# Designing a minibinder for a Bacillales ribosomal protein eL8/eL30/eS12/Gadd45 domain-containing protein

Target: MSNDGKLLSLLGLCQRAGQLITGEELVLAAIRKQELSMVILAGDASSNTEKKIKDKCGYYKIPVYQTSDRFALGQAIGKETRVAIGIRSEGFAKKIAALLSQ

Starting binder: EEIEILIILIRPAAESGDNELIARYLRELINEIASGDIGADERRVTRRALREIREEVKNEDLRDVFQQIIDYLDDDDD

Co-folded model of the target and the binder:
Amino acid sequence: MSNDGKLLSLLGLCQRAGQLITGEELVLAAIRKQELSMVILAGDASSNTEKKIKDKCGYYKIPVYQTSDRFALGQAIGKETRVAIGIRSEGFAKKIAALLSQ
Amino acid sequence: EEIEILIILIRPAAESGDNELIARYLRELINEIASGDIGADERRVTRRALREIREEVKNEDLRDVFQQIIDYLDDDDD
Repeated sequence: MSNDGKLLSLLGLCQRAGQLITGEELVLAAIRKQELSMVILAGDASSNTEKKIKDKCGYYKIPVYQTSDRFALGQAIGKETRVAIGIRSEGFAKKIAALLSQ
Repeated sequence: EEIEILIILIRPAAESGDNELIARYLRELINEIASGDIGADERRVTRRALREIREEVKNEDLRDVFQQIIDYLDDDDD
């Protein structure tokens, strides 16, 4: 299984565990409240969305990783498309970070 | 330990068809798996138990959750 496939599998489990916040506005709000351990941003995010998310994550010191695309991310969590996914769980965030650092 | 206890709780919930209780315990199980490392033997035993319990579960969404956990534990072996 590729690292991309393993990432999507982990996101699916994270959704099942109730540990995801999705949607640009909800993710931005969760960043401000410091409720997230990590943000995943779709590789095909618009320049405006990318800037907003990365700027907020930088300010609040939340790791952000840009990978995959909105369709793959959406399907991994049982939705149509998702450009921004916030991860609440520190345990899942650590496993995802380890995967992405390979 | 917490994973073994959760498996013990999931079996009767599945036998009774209590889908809300199954979902609750599966959510707790996923969080326990995410919170640390589990050894190869525990992964194998957990996978086998989940496969057996899944056979008794009729709700398709829950069957998918069982399968997602099983697949994760299998991939994490290597």

All structures and binding effects here come from computation rather than measurement.

## Arginine in place of Ile30, leucine in place of Ile69

How does the starting binder, our first baseline, take these mutations? They are predicted to be very harmful, so it stays unchanged. Ile30 packs against the target's Leu13, Ala17 and Phe92, while Ile69 only grazes Leu13. The mutant cannot be placed reliably. Charged arginine probably suits that hydrophobic patch poorly, though neither mutation is tested alone.

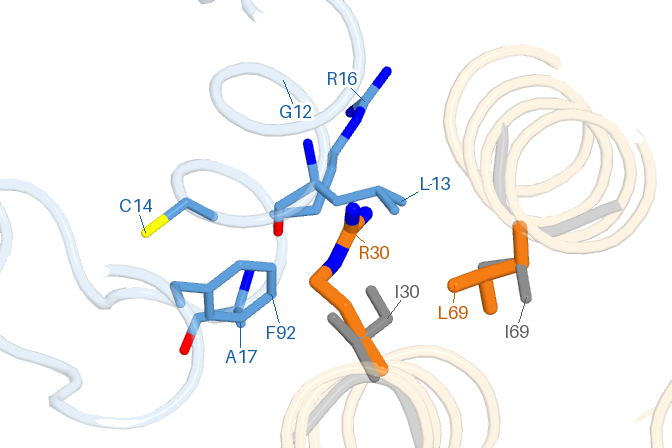
Arginine in place of Ile30 and leucine in place of Ile69, overlaid on the earlier pose near target Leu13, Ala17 and Phe92 (old side chains gray, new orange, target blue). These views use one predicted model apiece and draw its polar contacts as dashes; some don't hold up in repeat predictions, and the text doesn't count them.

## Leucine in place of Gln68

What does this mutation do alone? It is predicted to be harmful and is dropped. Gln68 packs against and hydrogen-bonds to the target's Arg16. Leucine cannot make that side-chain bond, which may matter on this baseline, but the new pose is too uncertain to tell.

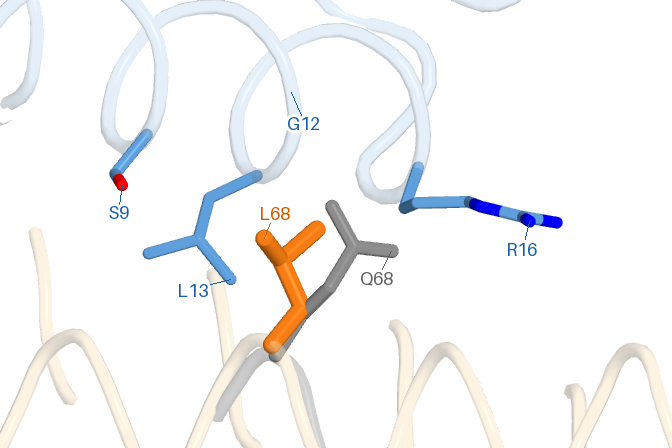
Leucine in place of Gln68, near target Leu13 and Arg16.

## Leucine in place of Ile30, tyrosine in place of Asp37

How does this pair fare? The prediction is harmful, and the baseline stands. Leucine changes the shape offered to the target's hydrophobic patch, and tyrosine removes a loop charge near the target's Lys95. With no dependable pose, the cause stays open.

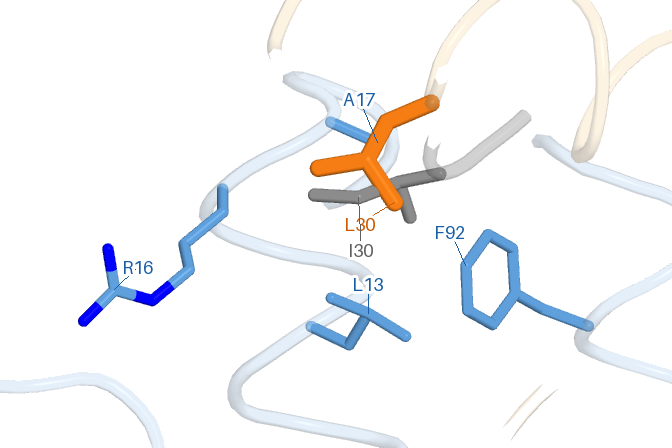
Leucine in place of Ile30, near target Leu13, Ala17 and Phe92.

## Alanine in place of Asn31, phenylalanine in place of Tyr72

What follows from removing these polar groups? The design is rejected, with a very harmful predicted effect. Asn31 only brushes the target's Ala17, Gln19 and Phe92, while Tyr72 rests on its Leu10 and Leu13. These contacts do not explain so large a loss, and the mutant's position is uncertain.

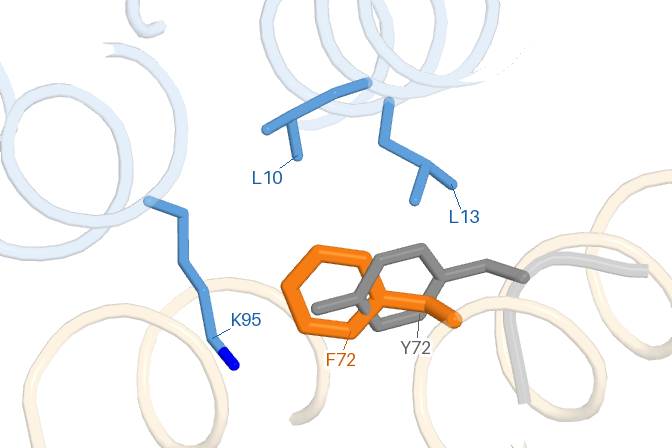
Phenylalanine in place of Tyr72, near target Leu10, Leu13 and Lys95.

## Valine in place of Ile30, leucine in place of Ala34

What if one side chain shrinks as its neighbor grows? This is predicted to be harmful and is discarded. Both original residues pack against the target's Phe92. Leucine may be too bulky at 34, but no trustworthy pose emerges to check.

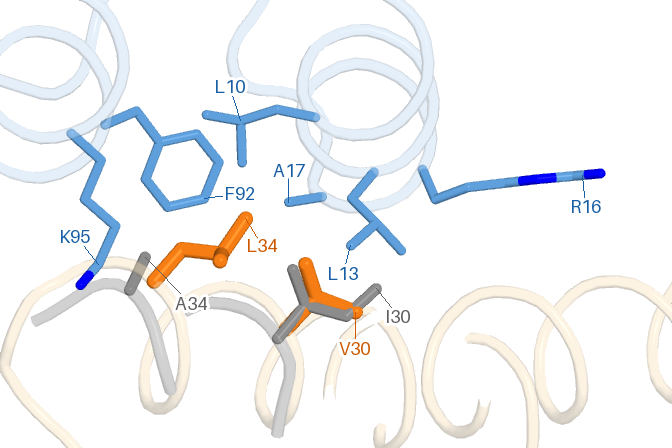
Valine in place of Ile30 and leucine in place of Ala34, near target Leu13 and Phe92.

## Glycine in place of Ala34

Does one methyl group matter? Removing it is predicted to be helpful, giving a new baseline. Packing against the target's Phe92 gives way to light contact with Gly91, Phe92 and Lys95, while the binder's Asn31 gains a hydrogen bond to the target's Gln19. The extra room may let this helix settle differently.

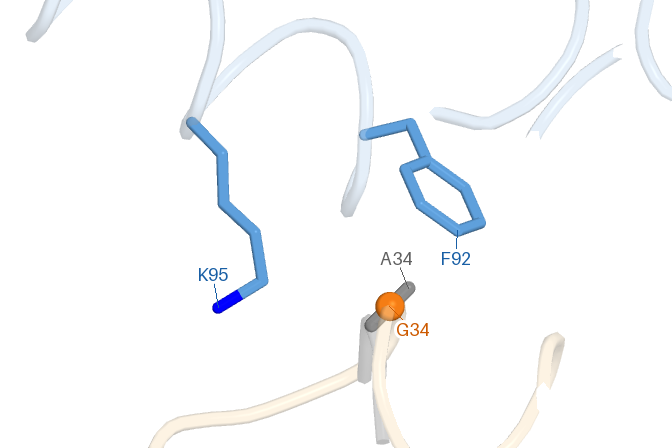
Glycine in place of Ala34, near target Phe92 and Lys95.

## Tyrosine in place of Asp61, threonine in place of Val65, leucine in place of Gln68 and Asp77

What comes of these mutations along the fourth helix? Together they are predicted to be helpful, and all are kept. At the target's Arg16, Asp61's salt bridge gives way to packing and hydrogen bonding by Tyr61, and Thr65 adds a hydrogen bond. Leu68 packs against the target's Leu13 and Arg16, and Leu77 against its Lys6. Leu68, harmful alone, may be acceptable now that neighbors supply Arg16's polar partners, but no single mutation can claim the gain.

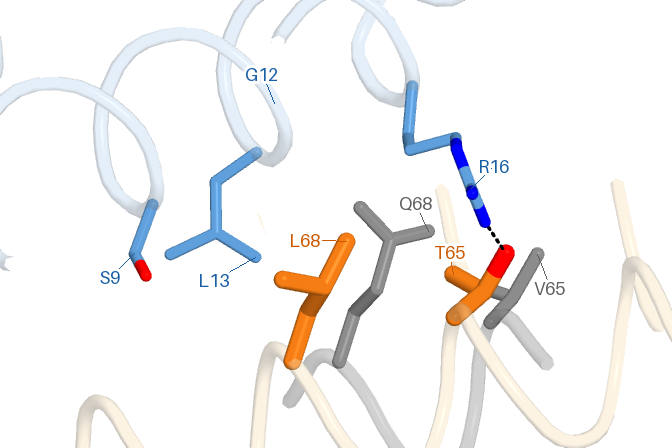
Leucine in place of Gln68 and threonine in place of Val65, near target Leu13 and Arg16.

## Methionine in place of Tyr72

How does a flexible chain compare with the ring? On this baseline it is predicted to be harmful, so tyrosine stays. Methionine still covers the target's Leu10 and Leu13 and reaches Phe92, but gives up tyrosine's packing and hydrogen bond with Lys95. The binder's Asp37 also loses its salt bridge to that lysine, suggesting a cost in leaving Lys95 less engaged.

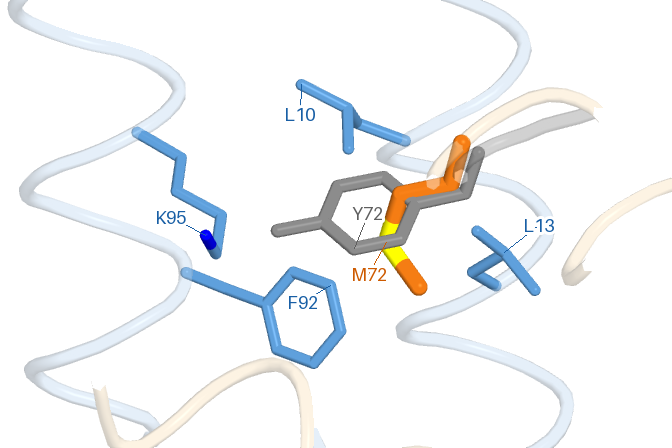
Methionine in place of Tyr72, near target Leu10, Leu13, Phe92 and Lys95.

## Alanine in place of Gly34

What happens if the methyl returns? Its return is predicted to be harmful, and glycine remains. Alanine turns a light touch on the target's Phe92 into packing, but the salt bridge from binder Asp37 to target Lys95 disappears, perhaps because the methyl holds the loop away.

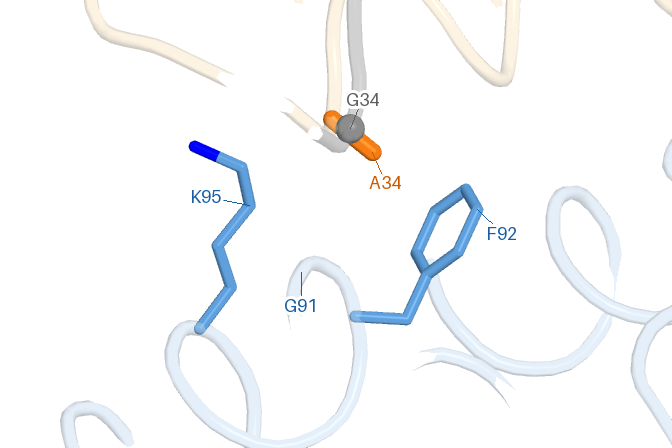
Alanine in place of Gly34, near target Gly91, Phe92 and Lys95.

## Serine in place of Gly36, isoleucine in place of Asp75

What does this combination change? It is predicted to be harmless but no advance, so neither mutation is retained. Ser36 keeps glycine's backbone hydrogen bond to the target's Lys95. Ile75 packs against the target's Met1 and Lys6, where aspartate had no steady contact, but the binder's Tyr72 loses its hydrogen bond to Lys95. Gain and loss may cancel.

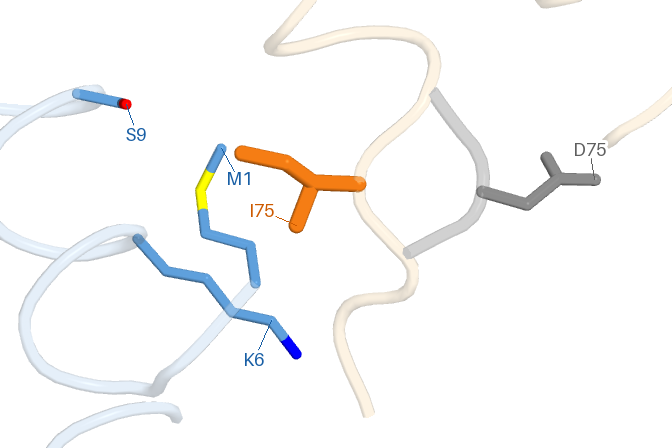
Isoleucine in place of Asp75, near target Met1 and Lys6, with the old binder overlaid on the new pose.

## Alanine in place of Ile30, isoleucine in place of Asp75

And with a different partner for Ile75? This pair is predicted to be helpful and becomes the baseline. Ala30 keeps the target's Leu13 and Ala17 but releases Arg16 and Phe92, while Ile75 again meets Met1 and Lys6. The backbone at binder positions 33 and 34 now hydrogen-bonds to the target's Lys95, although some polar contacts elsewhere go. Alanine plausibly allows a closer approach, but it is never tested alone.

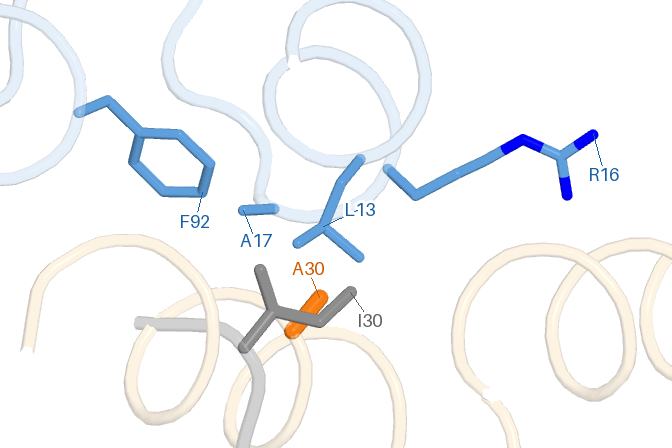
Alanine in place of Ile30, near target Leu13, Arg16, Ala17 and Phe92.

## Lysine in place of Arg27, alanine in place of Gly34

How do these modest swaps combine? They are predicted to be harmful and are set aside. Lys27 packs against the target's Ala17 as arginine does. Ala34 gains the target's Gly91 and Phe92, but the backbone bonds from 33 and 34 to Lys95 vanish. That loss may contribute, though lysine's share is unknown.

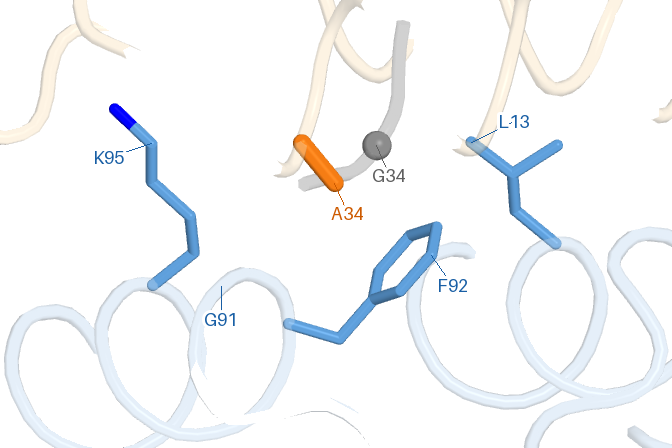
Alanine in place of Gly34, near target Gly91, Phe92 and Lys95.

## Alanine in place of Gly34, methionine in place of Tyr72

What do these previously tried mutations do together? Though each was harmful alone, the pair is predicted to be helpful and is adopted. Ala34 again trades backbone bonding to the target's Lys95 for packing on Gly91 and Phe92. Met72 loses tyrosine's hydrogen bond but now covers the target's Lys95 as well as Leu10, Leu13 and Phe92. The two may fit jointly around Phe92, or depend on Ala30 and Ile75, both absent from their solo tests.

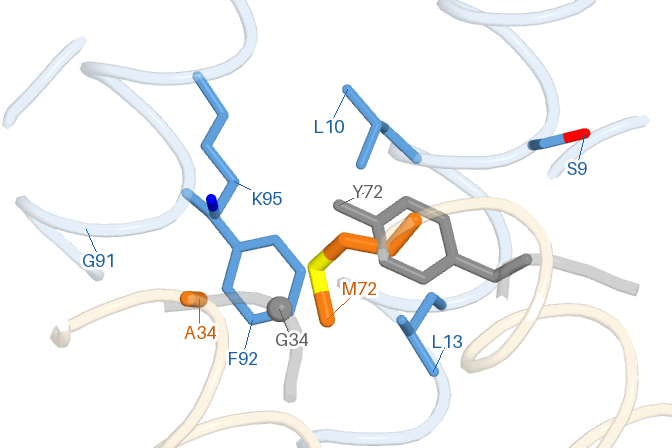
Alanine in place of Gly34 and methionine in place of Tyr72, near target Leu10, Leu13, Phe92 and Lys95.

## Leucine in place of Ile33, asparagine in place of Asp71

Do such similar side chains make a difference? The predicted effect is helpful, and both carry forward. Position 33 only skims the target's Lys95 either way. Asn71 keeps aspartate's packing against the target's Met1 and adds a hydrogen bond to Ser9, making its amide the likelier, though unproven, contributor.

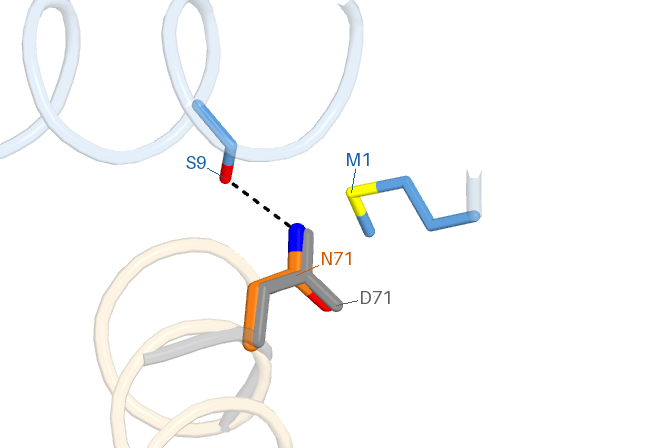
Asparagine in place of Asp71, near target Met1 and Ser9.

## Phenylalanine in place of Met72, tyrosine in place of Ile75

How do aromatic rings fare here? They are predicted to be harmful, leaving the baseline intact. Phe72 lacks methionine's contact with the target's Phe92. Tyr75 gives up the target's Leu10 and reaches Met1 and Ser9, hydrogen-bonding to the serine, while the binder's Asn71 loses both those partners. New salt bridges to the target's Lys95 apparently cannot compensate.

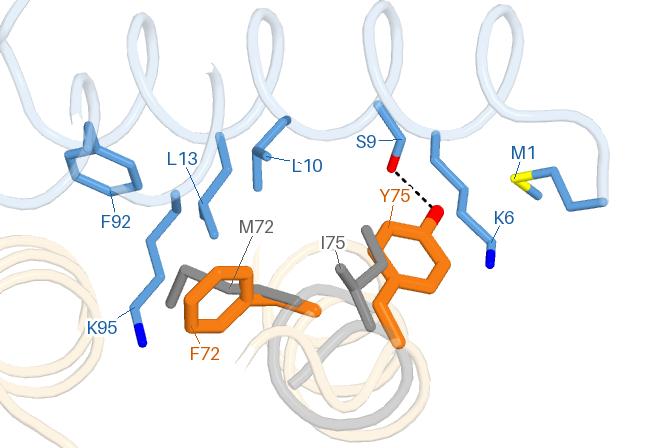
Phenylalanine in place of Met72 and tyrosine in place of Ile75, near target Ser9, Leu10 and Phe92.

## Tyrosine in place of Arg27, leucine in place of Ala34, methionine in place of Leu68, asparagine in place of Asp76

What results from changing both contacting helices? The design is predicted to be very harmful and is not kept. Tyr27 adds the target's Arg16 and Leu34 adds Lys95, but Met68 loses Ser9 and Asn76 forfeits the Lys95 salt bridge. The binder's Ala30 leaves the target's Leu13, and Asn31 loses its hydrogen bonds to Ala17 and Gln19. Added bulk may lift the second helix, though the mutations cannot be separated.

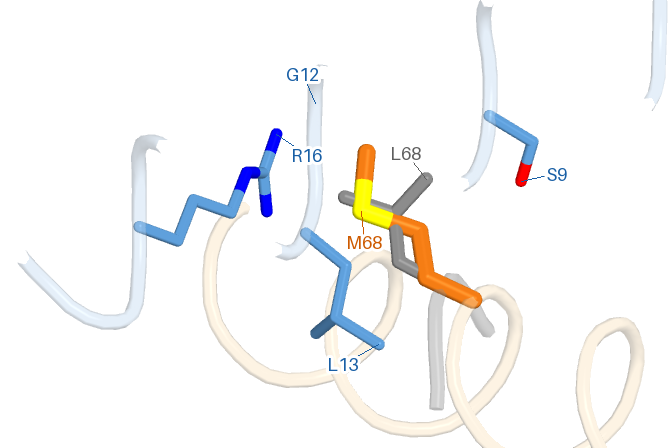
Methionine in place of Leu68, near target Ser9, Gly12, Leu13 and Arg16.

## What this target wants from a binder

The best design is the one that introduces Leu33 and Asn71. It has a confidently modelled interface and is predicted to be far better than the start.

Final binder: EEIEILIILIRPAAESGDNELIARYLRELANELASGDIGADERRVTRRALREIREEVKNEYLRDTFQLIINMLDIDLD

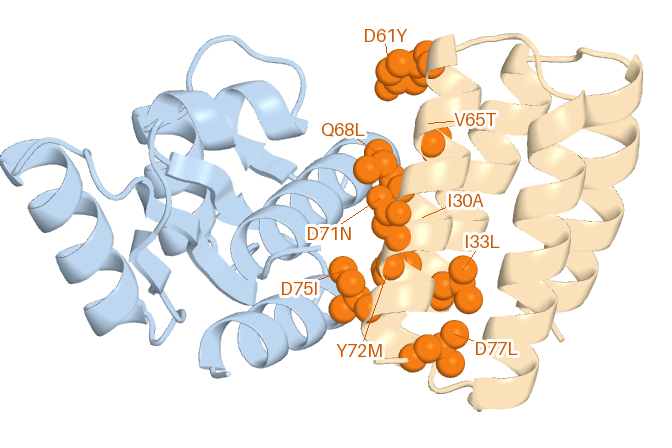
The final complex, with target pale blue, binder pale orange and side chains that differ from the start as orange spheres.

The predictions favor covering the target's Leu10, Leu13 and Phe92 with nonaromatic hydrophobic residues: binder Leu68, Ile69, Met72 and Ile75, alongside small Ala30. Position 34 should be small too, with glycine preferred beside Tyr72 and alanine succeeding with Met72.

Around that patch, they favor polar partners: binder Tyr61 and Thr65 for the target's Arg16, Asn31 for Gln19 and the Ala17 backbone, Asn71 for Ser9, and Asp76 and Asp78 for Lys95 and Lys6 respectively.

They disfavor designs with arginine at 30, leucine at 34, or rings at both 72 and 75, although all these were tested in combination. Extra contacts alone do not ensure a predicted gain, and a mutation's value can reverse when its neighbors change.